Scientist: Which surface of this bacterial target, listed as an acyl carrier protein, does our 80-residue minibinder cover?

The target sequence: MSKKIFKTIELHGSKSGEISLCNLSNPYGIGSSDILSIGVALKKESGIDWKVHIPYENLKDLITALQEIEKNNT

The starting binder: MSAKEVIRESRKLFTGLIEFYAKKGDFRAAETAAEILEAVEREDTDKIYLHLLTANIDEEESKPVYEAGYQARELLKAAQ

Predicted structure:
């Protein structure tokens, strides 16, 4: 398995937290499909406290939903 | 491989993983291995998937538990 960080975003409301977006290659062993990992750390230096994996097959629908949410709530 | 055979083989594998991590003092990994085995025994492939989707697998310590869970899920899906 290998990890590639696409982006880190400052976690609003925290002293040093971040949201991270990463690709994981072979996340469950050789032959498993790449997956997007979204992580949250309350302290960047302490590592990720929570994470979820999102199949890339869901990415387009997720982006569309998030854009709608932003438009309607900001 | 039949679902019964997957369950039989998974009992052997996951019992070993539970013992290995418990002996190392990694009780979170041991508990996760036990929860995945329970899901395998119920043929609950969605519960296994939940563990995979929420795994902190970019850390090296518990990766074998999730790799075993992935393989068991693939085999159960093929048997269904």
């Amino acid at each position: 398995m290998s990890k590639k960080i696409f982006k880190t975003i400052e976690l609003h409301g925290s002293k040093s937290g971040e949201i991270s977006l990463c690709n994981l290659s072979n996340p469950y062993g050789i032959g498993s499909s790449d997956i997007l990992s979204i992580g949250v750390a309350l302290k960047k230096e302490s590592g990720i406290d929570w994470k979820v994996h999102i199949p890339y097959e869901n990415l387009k629908d997720l982006i569309t939903a998030l854009q709608e949410i932003e438009k309607n709530n900001t | 491989m039949s679902a019964k055979e997957v369950i039989r083989e998974s009992r052997k594998l996951f019992t070993g993983l539970i013992e290995f991590y418990a002996k190392k003092g990694d009780f979170r990994a041991a508990e996760t291995a036990a929860e995945i085995l329970e899901a395998v025994e119920r043929e609950d492939t969605d519960k296994i998937y939940l563990h995979l989707l929420t795994a902190n697998i970019d850390e090296e310590e518990s990766k074998p538990v999730y790799e075993a869970g992935y393989q068991a899920r693939e085999l159960l899906k093929a048997a269904q």

Colleague: It covers a patch of strands and adjoining loops. At the end of the binder's third helix, Leu52 and Leu53 meet target Tyr28 and His53. The following loop reaches target Lys3 and Lys51, and the fourth helix also rests against Tyr28. All structures and outcomes here are computed predictions, not measurements. Each design is compared with the template, the best design so far.

Scientist: Is mutating Leu53 to Lys and Glu67 to Asp harmful or helpful to the complex?

Colleague: Harmful, by prediction. Binder Leu53 pairs its backbone with target His53 and packs against that ring and Pro55, while binder Glu67, in the fourth helix, touches target Tyr28 and Gly29. The mutant cannot be placed reliably, and either mutation could be responsible.

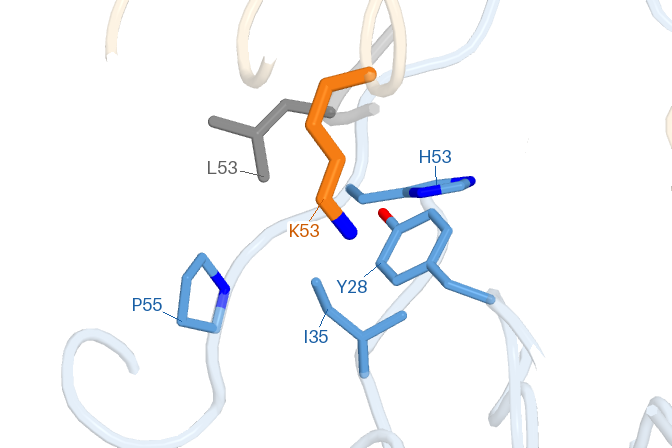
Leu53 to Lys laid onto the template's pose, with the old side chain gray, the new one orange, and target Tyr28, Ile35, His53 and Pro55 blue. The close-ups each come from a single predicted structure, whose polar contacts are dashed; the description keeps to bonds found in a majority of the models.

Scientist: True or false: Leu52 to Ile with Leu53 to Tyr would favor binding.

Colleague: False; it is predicted to disfavor binding. Binder Leu52 lies against target Tyr28, and its backbone hydrogen bonds to Tyr28 and His53. No dependable arrangement emerges for the mutant. Branching near the backbone, or a bulky ring next door, may fit this helix end poorly.

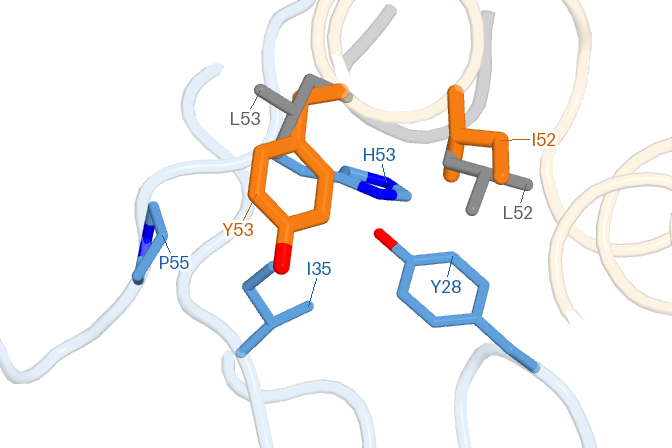
Leu52 to Ile and Leu53 to Tyr, with target Tyr28, Ile35, His53 and Pro55.

Scientist: Tell me what Ala55 to Tyr with Asp58 to Leu does to affinity.

Colleague: It lowers predicted affinity. In the binder's loop, the Ala55 backbone bonds to target His53, and Asp58 forms salt bridges with target Lys3 and Lys51. Leucine cannot pair with those charges, but the new geometry is uncertain and the tyrosine may also contribute.

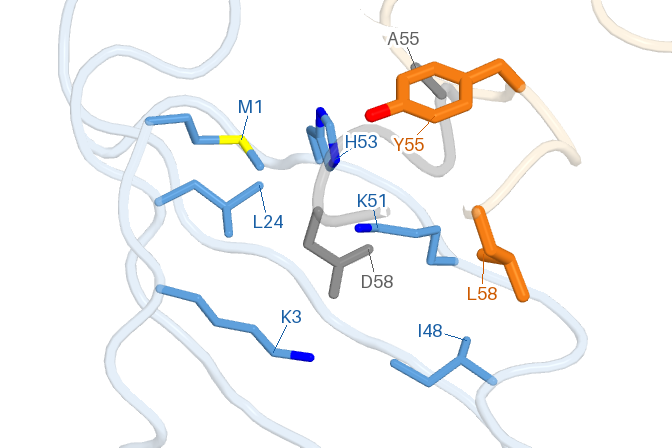
Ala55 to Tyr and Asp58 to Leu on the template's pose, near target Lys3, Lys51 and His53.

Scientist: Does Asp58 to Trp with Glu67 to Tyr harm or help?

Colleague: Neither; it is computed as roughly neutral, so the template stays. Trp58 trades the salt bridges for packing against target Gly47, and Tyr67 adds a hydrogen bond to the target Met1 backbone. The binder shifts, bringing its Glu59 to target Leu24 and Ser37 but losing backbone bonds from its Leu52 and Ala55. Gains and losses may cancel.

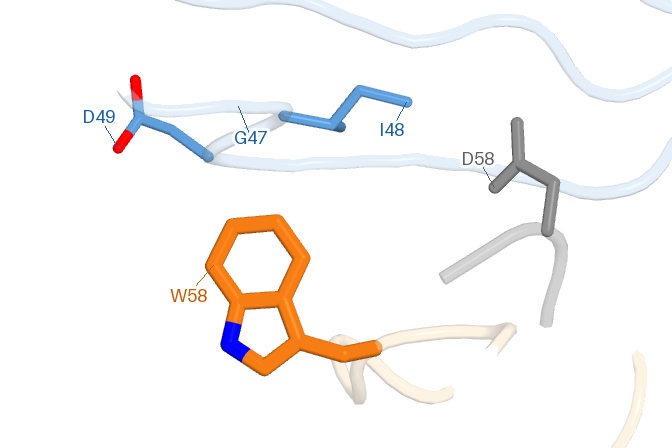
Asp58 to Trp, with the old binder laid onto the new pose beside target Gly47, Ile48 and Asp49.

Scientist: True or false: Asn56 to Met with Glu67 to Pro would favor binding.

Colleague: False; weaker binding is expected. Binder Asn56 sits against target Lys51 in the template, and the mutant's contacts are unresolved. Proline lacks the backbone hydrogen a helix needs and could distort the fourth helix, though its effect isn't isolated.

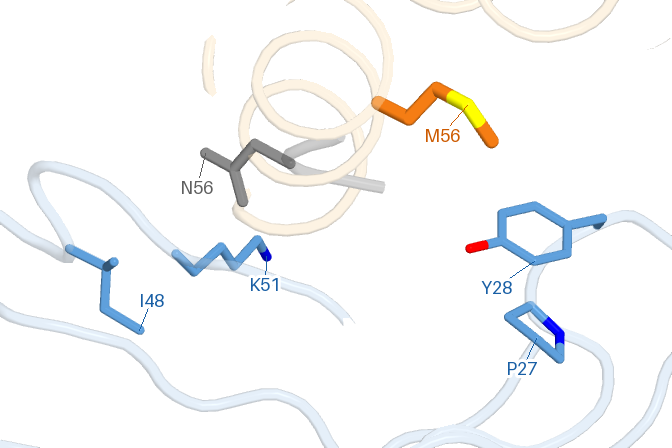
Asn56 to Met, with target Pro27, Tyr28, Ile48 and Lys51.

Scientist: What does Leu53 to Glu with Lys63 to Glu do to affinity?

Colleague: It lowers modelled affinity and leaves the docking uncertain. Binder Lys63, in the fourth helix, only grazes target Met1, whereas Leu53 packs against target His53 and Pro55. A charge may suit that spot poorly, but both mutations share the result.

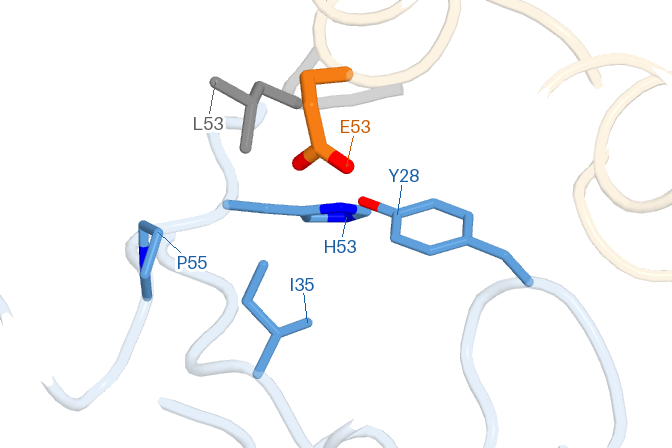
Leu53 to Glu on the template's pose, with target Tyr28, Ile35, His53 and Pro55.

Scientist: Is Glu67 to Gln alone harmful or helpful?

Colleague: Neither, as predicted, and it isn't adopted. Glutamine keeps glutamate's length without its charge, so it might lie similarly against target Tyr28 and Gly29. The modelled placement is too doubtful to confirm that.

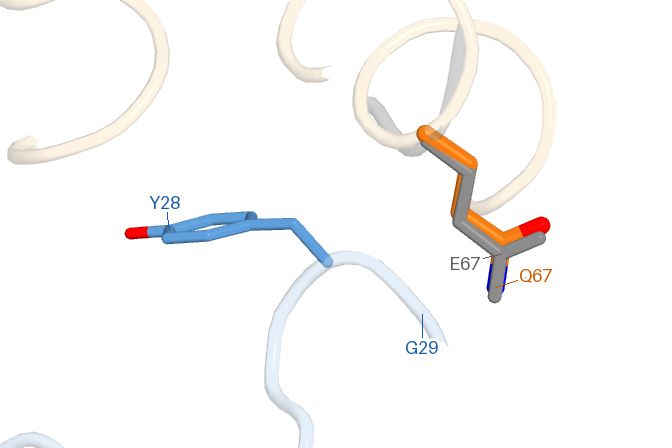
Glu67 to Gln, with target Tyr28 and Gly29.

Scientist: True or false: Tyr49 to Lys with Ala68 to Leu would favor binding.

Colleague: False; predicted binding is about the same, and the template stands. Binder Tyr49, in the third helix, just brushes target Pro55, and neither new side chain holds a steady contact. The binder shifts, its Ala55 and Ile57 backbones gaining bonds to target Lys51 while bonds to target Tyr28 and His53 are lost, apparently an even exchange.

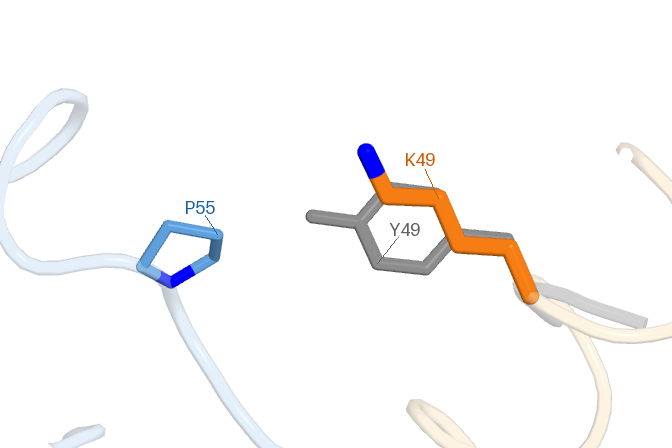
Tyr49 to Lys, with target Pro55.

Scientist: Tell me what Leu52 to Ala does to affinity.

Colleague: It lowers computed affinity, and no clear binding arrangement remains. Alanine keeps the backbone groups that bond to target Tyr28 and His53 but removes most of the side chain. That suggests leucine's packing against the Tyr28 ring matters in itself.

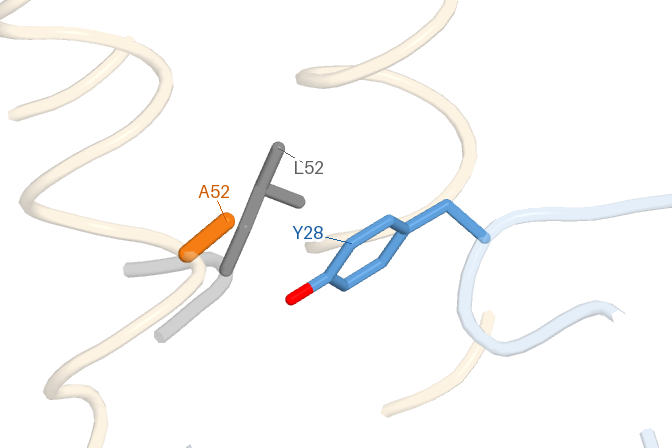
Leu52 to Ala, with target Tyr28.

Scientist: Is Glu67 to His harmful or helpful?

Colleague: Predicted to be harmful. Histidine replaces a flexible chain beside target Tyr28 and Gly29, and its own placement is unreliable. Ring size is no sufficient explanation, since tyrosine appears here in a neutral design. The contacts leave the cause open.

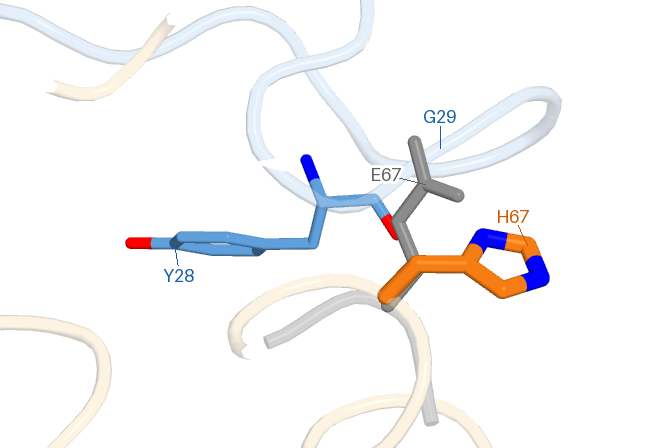
Glu67 to His, with target Tyr28 and Gly29.

Scientist: True or false: Leu53 to Thr with Asp58 to Lys would favor binding.

Colleague: False; the prediction is weaker binding, without a trustworthy structure. Threonine offers less nonpolar surface to target His53 and Pro55, and lysine puts a positive charge where aspartate pairs with target Lys3 and Lys51. Either could be costly.

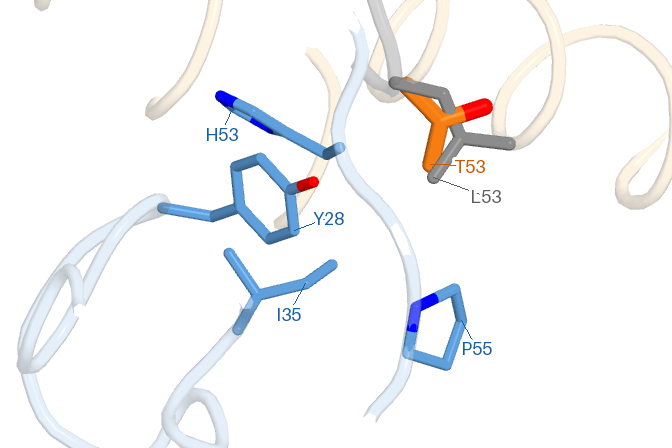
Leu53 to Thr, with target Tyr28, Ile35, His53 and Pro55.

Scientist: What does Tyr70 to Gly do to affinity?

Colleague: It raises predicted affinity, and this design becomes the template. Tyr70, in the binder's fourth helix, packs against target Tyr28 and Ser32, whereas glycine scarcely reaches Tyr28. The binder resettles: its Ala55 backbone bonds to target Lys51 instead of His53, and its Asn56 meets target Trp50 and bonds to the Lys51 backbone. Binder Leu52 loses its bond to target Tyr28. Removing the ring may let the loop sit better along the target's strand.

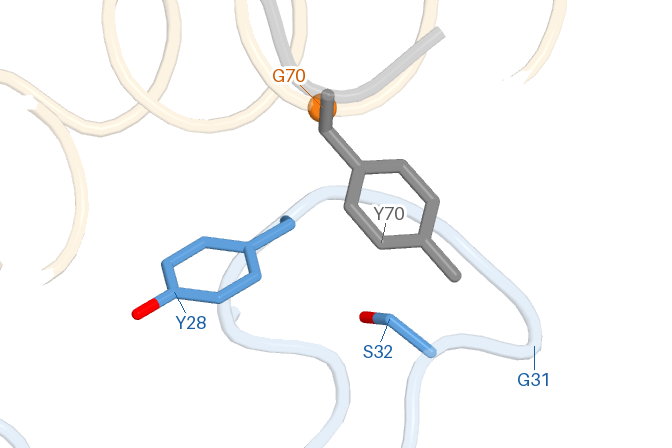
Tyr70 to Gly, with target Tyr28, Gly31 and Ser32.

Scientist: On that template, is Tyr66 to Arg harmful or helpful?

Colleague: Harmful, in the prediction. From the fourth helix, Tyr66 packs against target Met1, Tyr28 and His53 and hydrogen bonds to Lys51. Arginine retains only Tyr28 and adds a bond to the target Pro27 backbone. Binder Ile57 also loses its bond to target Lys51, and binder Glu59 its salt bridge to target Lys3. An uncharged ring probably suits this lysine-flanked site better.

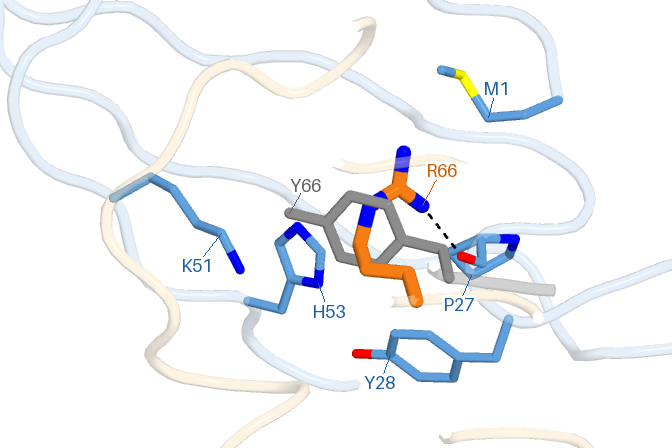
Tyr66 to Arg, with target Met1, Pro27, Tyr28, Lys51 and His53.

Scientist: True or false: Ile57 to Gln with Glu67 to Ile would favor binding.

Colleague: False; predicted binding is far worse. In the template, binder Ile57 bonds through its backbone to target Lys51, while Glu67 bonds to the target Met1 backbone and touches Gly29. Isoleucine cannot make that side-chain bond, and glutamine might unsettle the loop. With no credible placement, the contacts can't explain so large a drop.

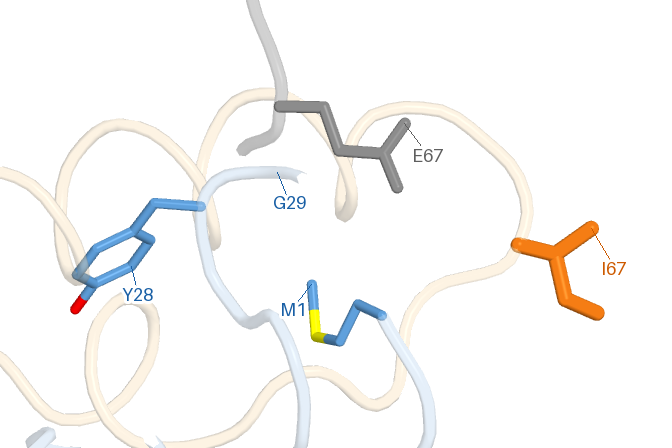
Glu67 to Ile on the template's pose, with target Met1, Tyr28 and Gly29.

Scientist: Tell me what Phe14 to Leu with Lys63 to Ala does to affinity.

Colleague: It raises expected affinity, and both mutations carry forward. Position 14, in the binder's first helix, has no steady target contact either way. Ala63 gives up lysine's hydrogen bond and most of its packing with target Met1. Binder Glu67 also loses its Met1 bond, while binder Glu60 gains contact with target Lys3. Less positive charge near that lysine, or altered internal packing, might help, but the contacts alone don't explain the gain.

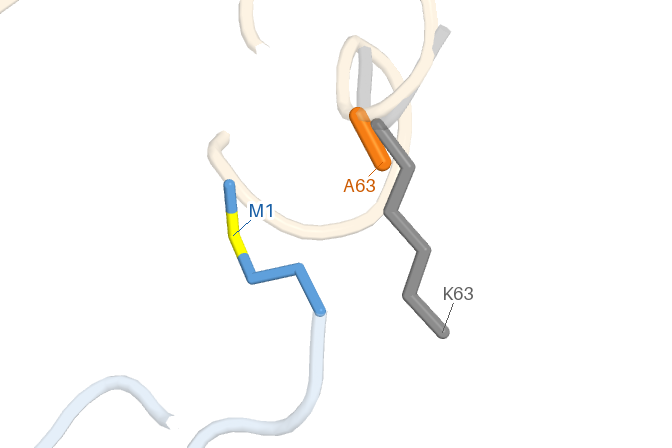
Lys63 to Ala, with target Met1.

Scientist: Is His51 to Ile with Glu67 to Gln harmful or helpful?

Colleague: Helpful, as computed, so both join the template. Binder position 51, in the third helix, makes no lasting target contact before or after, and Gln67 touches target Gly29 just as glutamate does. The benefit may be indirect. Glutamine alone is neutral on the starting binder, but the template has since changed, so isoleucine can't take the credit.

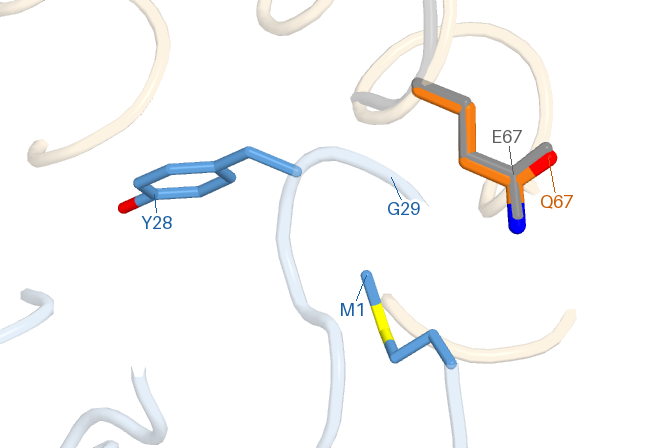
Glu67 to Gln, with target Met1, Tyr28 and Gly29.

Scientist: True or false: Thr54 to Trp with Tyr66 to Met would favor binding.

Colleague: False; it is predicted to disfavor binding strongly. At the end of the third helix, Trp54 packs against target Val52, which threonine only skims. But Met66 keeps just target Tyr28, losing Met1, His53 and the bond to Lys51. Target Lys51 now bonds to the backbones of binder Leu52 and Leu53, leaving binder Ile57 and Glu59. This fits an important role for the tyrosine, although tryptophan's bulk may contribute.

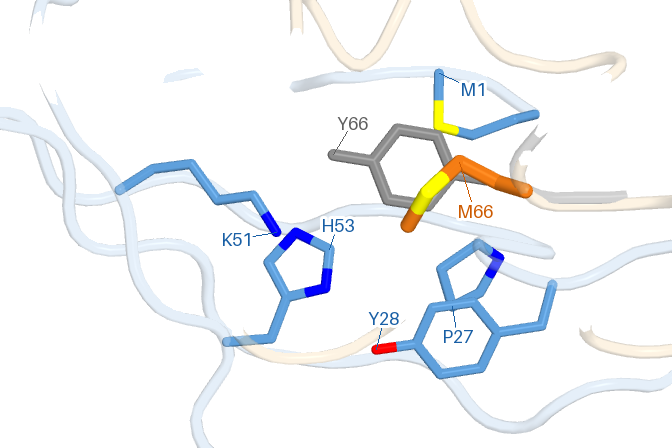
Tyr66 to Met, with target Met1, Pro27, Tyr28, Lys51 and His53.

Scientist: What does Asp26 to Lys with Val40 to Ile do to affinity?

Colleague: It leaves predicted affinity essentially unchanged, so neither is kept. Binder position 26 lies in a loop and position 40 in the second helix. Neither engages the target steadily before or after, which probably explains the indifference.

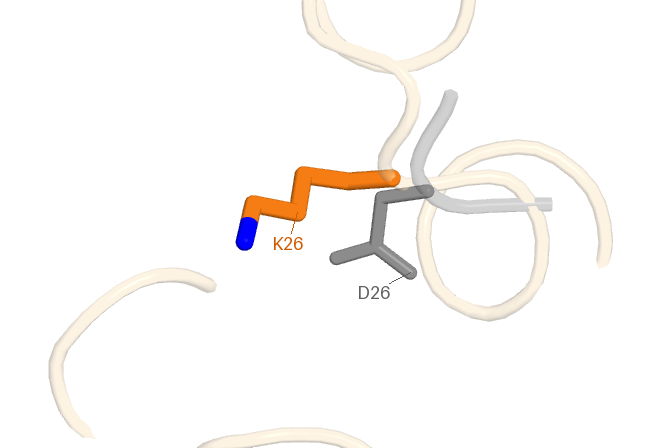
Asp26 to Lys, with no target residue close enough to draw.

Scientist: Which design comes out best overall?

Colleague: The one carrying Phe14 to Leu, His51 to Ile, Lys63 to Ala, Glu67 to Gln and Tyr70 to Gly. Its predicted binding is far better than the starting binder's, and its interface is modelled with confidence.

Its sequence: MSAKEVIRESRKLLTGLIEFYAKKGDFRAAETAAEILEAVEREDTDKIYLILLTANIDEEESAPVYQAGGQARELLKAAQ

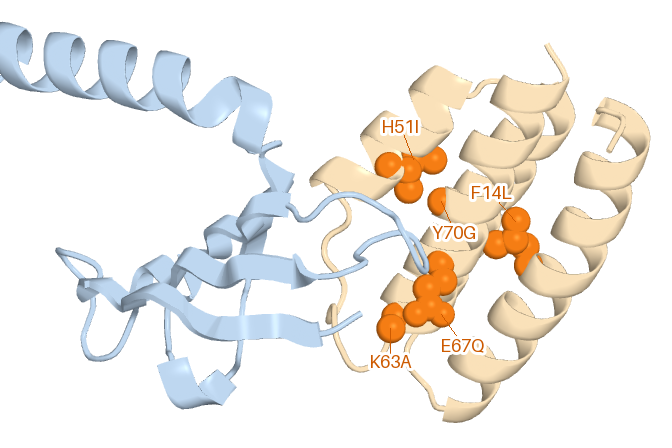
The whole final complex, with the target pale blue, the binder pale orange and side chains that differ from the start as orange spheres.

Scientist: So what does this target want from a binder?

Colleague: The predictions favor leucines at binder positions 52 and 53, packing against target Tyr28 and His53 while their backbones bond to His53. The next loop follows the target's strand, with the binder's Ala55 and Ile57 backbones bonding to target Lys51 and its Asn56 to the target Asp49 backbone.

They also favor acidic residues facing the target's lysines. Binder Glu59 forms a salt bridge with target Lys3 and hydrogen bonds to Ser37 and His53, and binder Glu60 touches Lys3, though neither is tested by mutation. In the fourth helix, the preference is for tyrosine at 66, supplying both a ring and a hydrogen bond, and glycine over tyrosine at 70. Ala63 and Gln67 belong to the best design, but each improves the prediction only as part of a pair.

Designs fare worse when they shorten Leu52, replace Tyr66 or put histidine at 67, as do all the pairs that replace Leu53. Some contacts are worth giving up, however: trimming a side chain can improve predicted binding, apparently by letting the rest of the interface settle.